Side-chain chemistry at a nanobody interface with glutaredoxin

A protein surface that mixes loops with strand edges sets a binder a mixed chemical problem. Hydrophobic side chains must be covered closely, while any polar group that loses its water needs a new partner. The target here, glutaredoxin, presented such a surface to a nanobody.

Target sequence: MKVEIYGIPENVHKCYGCIEAQKLLKEKGIEYVFYPVLKEAKNDLGFEYDRPRIQELAKRARQRSLAFQYPRIFVDEKLIGGYLQLKQLIGD

Starting nanobody: QVQLVESGGALVQPGGSLRLSCAASGFTIRNIIVRWYRQAPGKEREWVAGMLTIIGRTSYEDSVKGRFTISRDDARNTVYLQMNSLKPEDTAVYYCNVEGAYEYWGQGTQVTVSS

In silico complex, binder last:
């Protein structure tokens, strides 16, 4: 099982779904990769979107808009959704 | 279709107020970076205000702090710029800009502050 999470890093914002998805995967002993979609930047807000990363997410999700809910979770290259979908897949 | 449409620009007397709107369609404003810029005749476009919508963090250019407020209405998918205590030097075309996977600009709305 290969799990990838696109999400909001905790240094930007405590994203509940991002935190709970990682917590659940750790509890189940499932390895995963976390791809932060925002990074630190020298600008008025201190952050910017990692444009290559969210462009790749858009391609993988077959979505042209900026309307991502986070987290976006892939299991074996398939988009399953967010935390609730991961919980349904692997939860108790 | 992704689209940004600014509105609310008008002719107003010094000391007056206006609220600009930036209505988004084709995407949600909940997880974006939105900025207002303005361009006066003969000048370069300048940054005015910004918001990282996921955390509600805002930023303002020094000359508008305390007078301008950026806000949003998620239900209407619209970002606002409330402009109070307007001065002649605020005269410009105001643009909203959205940063994400792609960069989007509106076409602008004219604000004129004159007696």
């Amino acid at each position: 099982m290969k799990v990838e999470i696109y999400g909001i890093p905790e240094n930007v914002h405590k994203c509940y779904g991002c935190i709970e998805a990682q917590k659940l995967l750790k509890e189940k002993g499932i390895e995963y990769v976390f791809y932060p979609v925002l990074k630190e930047a020298k600008n008025d807000l201190g952050f910017e979107y990692d444009r290559p990363r969210i462009q790749e997410l858009a391609k993988r999700a077959r979505q042209r808009s900026l309307a991502f809910q986070y987290p976006r979770i892939f299991v074996d290259e398939k988009l399953i959704g967010g935390y609730l979908q991961l919980k349904q897949l692997i939860g108790d | 279709q992704v689209q940004l449409v600014e509105s609310g620009g008008a002719l107003v007397q010094p000391g007056g107020s206006l609220r600009l709107s930036c209505a988004a369609s084709g995407f949600t404003i909940r997880n974006i970076i939105v900025r207002w810029y303005r361009q006066a005749p003969g000048k370069e476009r300048e940054w005015v205000a910004g918001m990282l919508t996921i955390i509600g963090r805002t930023s303002y250019e020094d000359s508008v702090k305390g007078r301008f407020t950026i806000s949003r209405d998620d239900a209407r998918n619209t970002v606002y710029l409330q402009m109070n205590s307007l001065k002649p030097e605020d005269t410009a075309v105001y643009y909203c800009n959205v940063e994400g996977a792609y960069e989007y600009w509106g076409q602008g709305t004219q604000v004129t502050v004159s007696s």

Residues were numbered sequentially along each chain rather than by an antibody scheme. Each mutant carried one swap in the template, meaning the best nanobody up to that point. All structures and effects on binding came from a predictive model, and none was measured in a laboratory.

1. I54L altered a CDR2 isoleucine that lay against target I8 and H13. Predicted affinity rose, and the mutant became the template. The leucine reached target I8, L38, Y49 and Y70, with a backbone hydrogen bond to Y49. Moving the branch one carbon outward probably let the same hydrophobic bulk fit this cluster better.

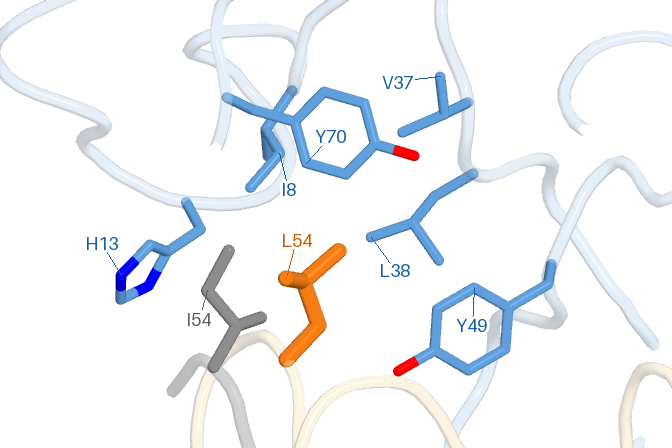
The I54L swap, with the old side chain in gray, the new one in orange and target I8, H13, L38, Y49 and Y70 in blue. Only one of the repeated predictions is pictured each time, with dashes for its possible hydrogen bonds; a bond that most other predictions lack is treated as absent in the text.

2. I33L made the same exchange in CDR1, where the isoleucine touched target L45, E48 and Y49. The result was a large predicted loss. Leucine retained only the L45 contact, suggesting that this site depended on shape as well as hydrophobicity.

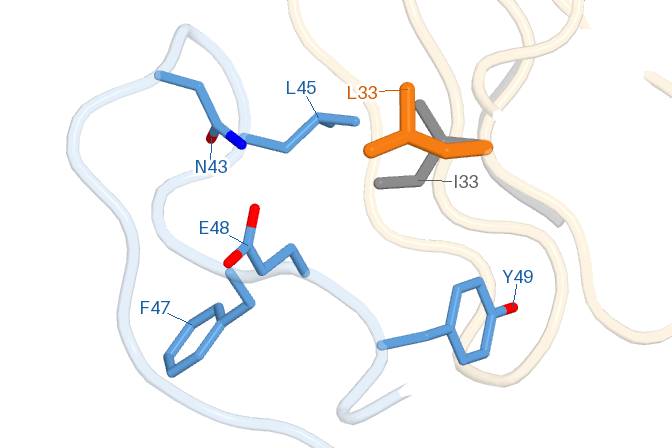
I33L beside target L45, F47, E48 and Y49.

3. R57P replaced a CDR2 arginine that rested on target L45 and F47 and hydrogen-bonded to the L45 backbone. The mutant scored far below the template, and the complex could not be placed reliably. Proline lacks arginine's reach and hydrogen-bond donors, and may also have distorted the loop.

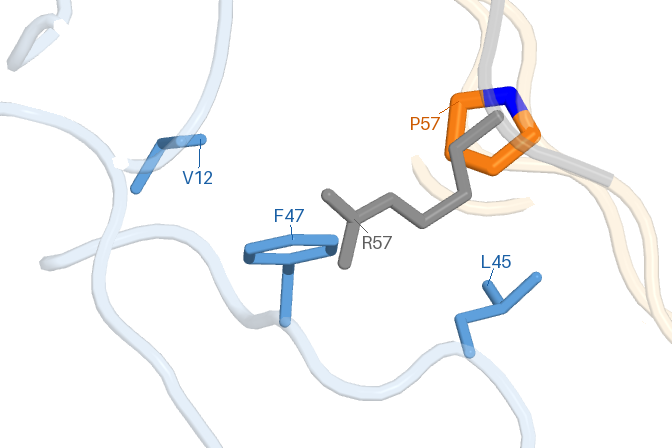
R57P with target V12, L45 and F47.

4. L52F enlarged a CDR2 leucine in contact with target L38, F47 and Y49. Predicted affinity decreased. The ring met the same three residues, but binder I32 and L54 lost their backbone hydrogen bonds to target Y49, and L54 no longer leaned on it. The extra bulk probably displaced these neighbours.

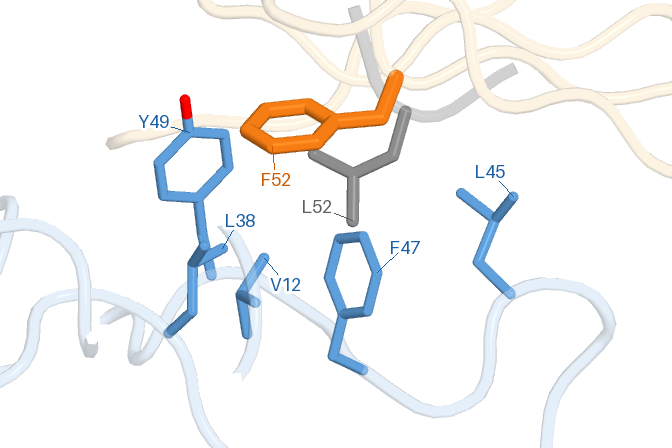
L52F among target L38, F47 and Y49.

5. G100A added a methyl group to a CDR3 glycine that only grazed target R51. This gave a predicted gain, and the swap joined I54L in the template. Binder A100 and E99 both formed backbone hydrogen bonds to R51. Alanine, being less flexible, may have steadied the loop in a suitable conformation.

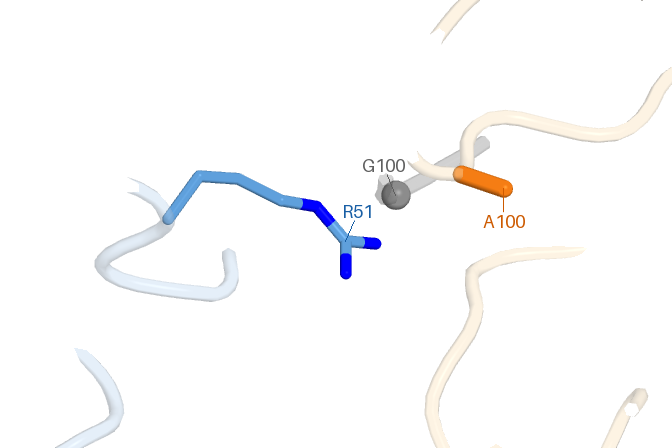
G100A next to target R51.

6. T53M changed a CDR2 threonine that made only marginal contact with target Y49. Predicted affinity fell sharply. Methionine found no consistent partner, and binder I33 parted from target L45 and E48. The threonine may therefore have mattered mainly in supporting the binder's own loops.

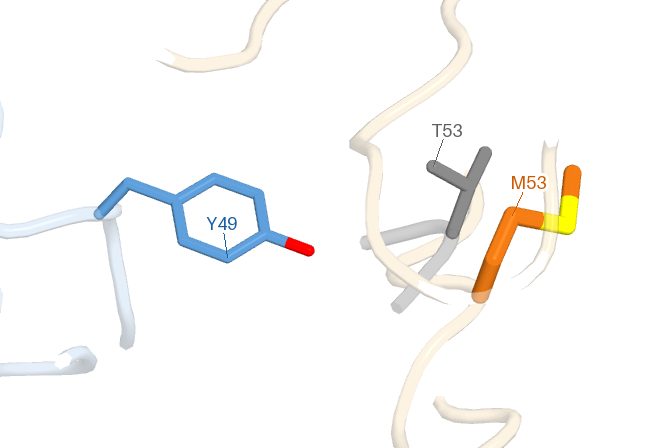
T53M near target Y49.

7. L54E put a carboxylate in place of the leucine seated among target I8, L38, Y49 and Y70. A large predicted loss followed. Glutamate held no lasting contact, and binder L52 also separated from target F47. The largely nonpolar cluster presumably offered little compensation for stripping water from a charge.

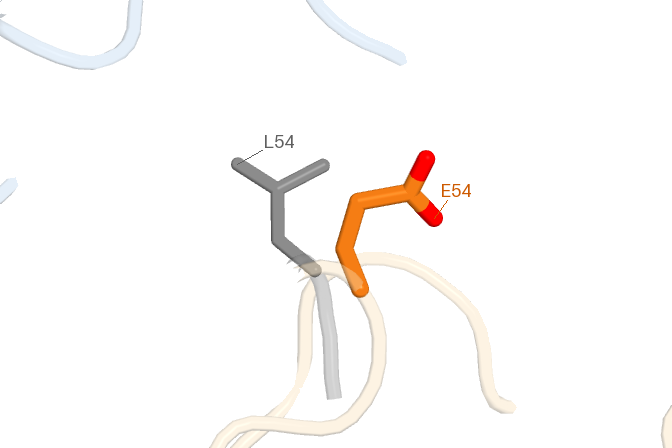
L54E, with the old binder overlaid on the new pose and no target residue near enough to draw.

8. I55P exchanged a CDR2 isoleucine that lay on target I8, H13 and L38. The mutant scored far below the template. Proline touched target V12 and H13, while binder L54 lost target L38 and Y49. Its constrained backbone probably pulled the adjacent leucine out of position.

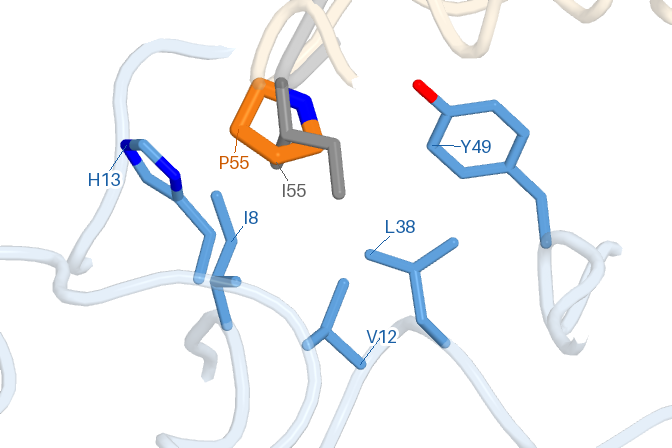
I55P with target I8, V12, H13, L38 and Y49.

9. I32L altered a CDR1 residue that met the target through a backbone hydrogen bond to Y49. Predicted affinity decreased steeply. That bond survived, although packing was lost between binder R35 and target D44, and between binder L54 and target L38. The local contacts did not explain the size of the effect, which may have arisen within the nanobody's own fold.

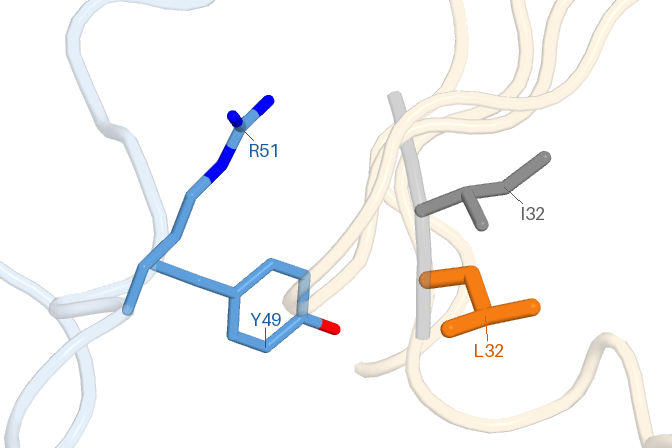
I32L beside target Y49 and R51.

10. N31E replaced a CDR1 asparagine that touched target Y49 and A67, made a backbone hydrogen bond to target R51 and bonded to the main chain of target L66. Predicted affinity fell. Glutamate kept most of these contacts, trading L66 for the backbone of target F68. Binder A100, however, lost its bond to R51, a possible source of the penalty.

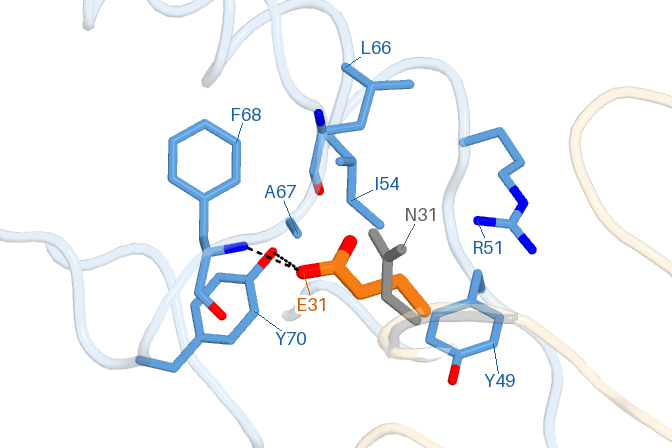
N31E among target Y49, R51, L66, A67 and F68.

11. L52P substituted proline for the leucine resting on target L38, F47 and Y49. The predicted loss was large, and no dependable binding arrangement emerged. Proline removes a backbone NH and restricts the chain, which may have disrupted CDR2 as a whole.

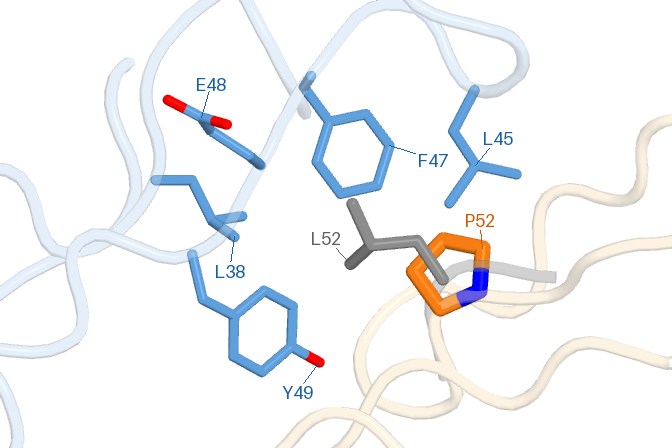
L52P with target L38, F47 and Y49.

12. I55F introduced an aromatic ring where isoleucine met target I8, H13 and L38. Predicted affinity fell a long way. Phenylalanine lay against target V12, H13 and F47, and binder L52 lost target L38. The ring seemed too large for the original seat and probably shifted the loop.

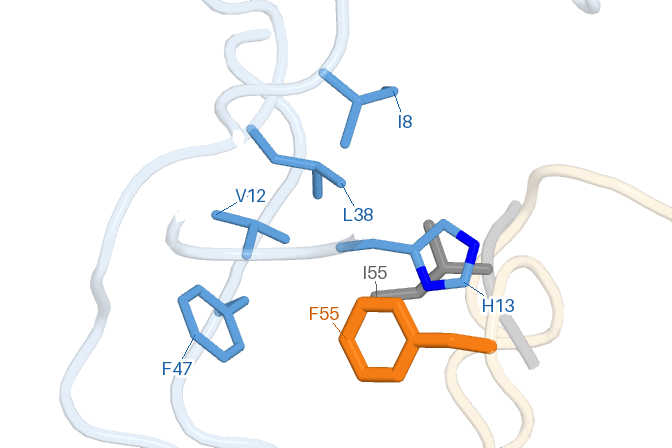
I55F among target I8, V12, H13, L38 and F47.

13. I33M placed an unbranched chain at the CDR1 position touching target L45, E48 and Y49. The mutant scored below the template. All three contacts persisted, so they did not account for the decrease. Flexible methionine may have reached partners that leucine missed, while costing more than isoleucine to hold still.

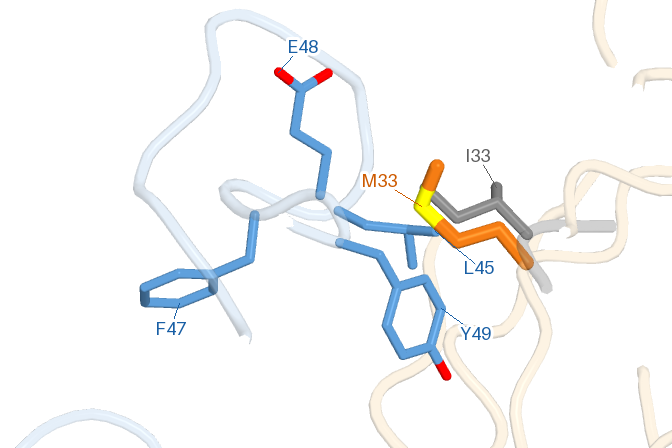
I33M beside target L45, F47, E48 and Y49.

14. I55T made the residue lying on target I8, H13 and L38 smaller and more polar, while preserving its β-branch. The outcome was a predicted loss. Threonine touched only target V12, and binder L52 lost target L38. Together with proline and phenylalanine, this suggested a preference for a medium-sized aliphatic side chain.

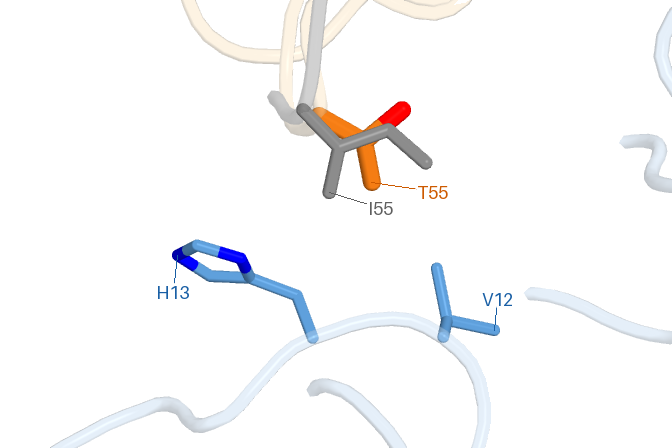
I55T near target V12 and H13, with the old binder overlaid on the new pose.

15. L52D brought a short acidic side chain to the position contacting target L38, F47 and Y49. Predicted affinity increased greatly, and the swap was carried forward with I54L and G100A. Aspartate gave up L38 but stayed against F47 and Y49 and hydrogen-bonded to the latter. Binder I55 gained target F47, while binder L54 lost its backbone bond to Y49. A well-placed polar bond apparently outweighed the contacts surrendered.

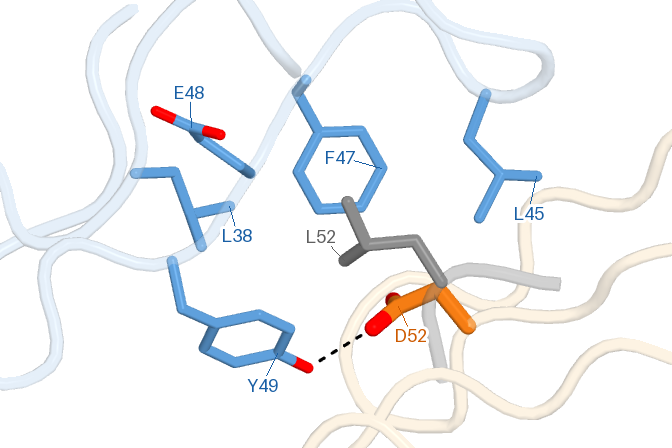
L52D among target L38, F47 and Y49.

16. D52N converted that aspartate, which touched target F47 and Y49 and bonded to Y49, into its neutral amide. The mutant scored far below the new template, and its placement on the target was uncertain. Because the two residues are nearly equal in size, the carboxylate's charge or its strength as an acceptor probably mattered.

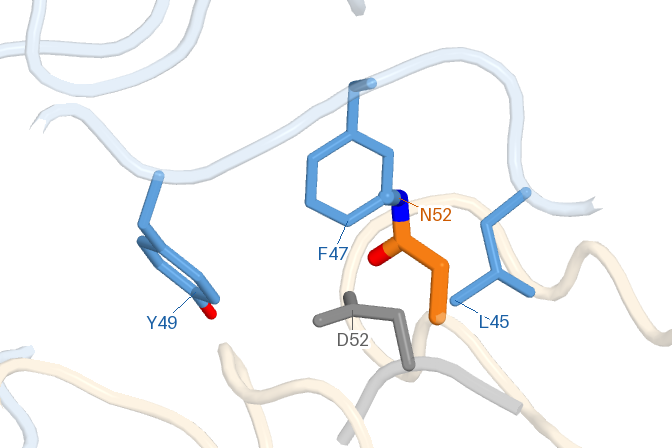
D52N with target L45, F47 and Y49.

17. D52E kept the charge of the aspartate beside target F47 and Y49 but lengthened it by one methylene. Predicted affinity decreased sharply. Glutamate preserved both contacts and the hydrogen bond, yet binder I32 lost its backbone bond to target Y49 and binder L54 lost target L38. Accommodating the longer chain probably strained the surrounding interface.

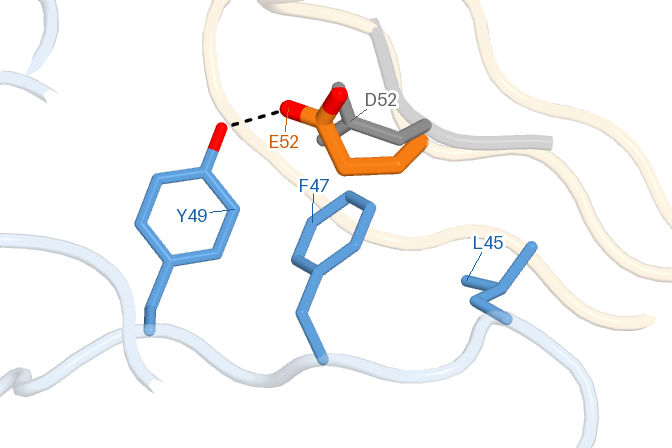
D52E beside target L45, F47 and Y49.

The best design overall combined L52D, I54L and G100A. It scored far above the starting nanobody, and its interface was predicted with confidence.

Final nanobody: QVQLVESGGALVQPGGSLRLSCAASGFTIRNIIVRWYRQAPGKEREWVAGMDTLIGRTSYEDSVKGRFTISRDDARNTVYLQMNSLKPEDTAVYYCNVEAAYEYWGQGTQVTVSS

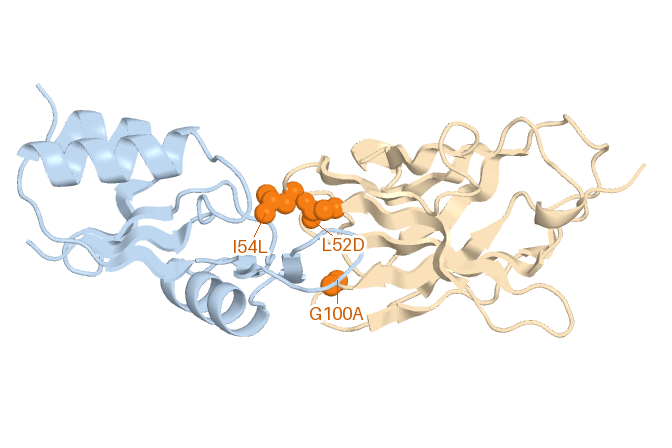
The final complex, with glutaredoxin in pale blue, the nanobody in pale orange and the side chains that differ from the start as orange spheres.

The predictions favored a binder organised around target F47 and Y49. In CDR2, this meant a short carboxylate at position 52 to bond with Y49, leucine at 54 against target I8, L38, Y49 and Y70, and isoleucine at 55 against target H13 and F47. Arginine at 57 covered target L45 and F47 while bonding to the backbone of target V12 and L45. In CDR1, asparagine at 31 and isoleucines at 32 and 33 were preferred to the alternatives tried, and in CDR3, alanine at 100 supported backbone bonding to target R51. Binder R35, W47 and S59 surrounded target D44, with R35 forming a salt bridge, although these positions were never varied.

The predictions disfavored proline at binder positions 52, 55 and 57, an acid at 31 or 54, methionine at 53, aromatic bulk at 52 or 55, and a small polar residue at 55. Even close substitutes, such as leucine at 32 or 33 and asparagine or glutamate at 52, brought large predicted losses, so length, branching and charge had to suit each position individually.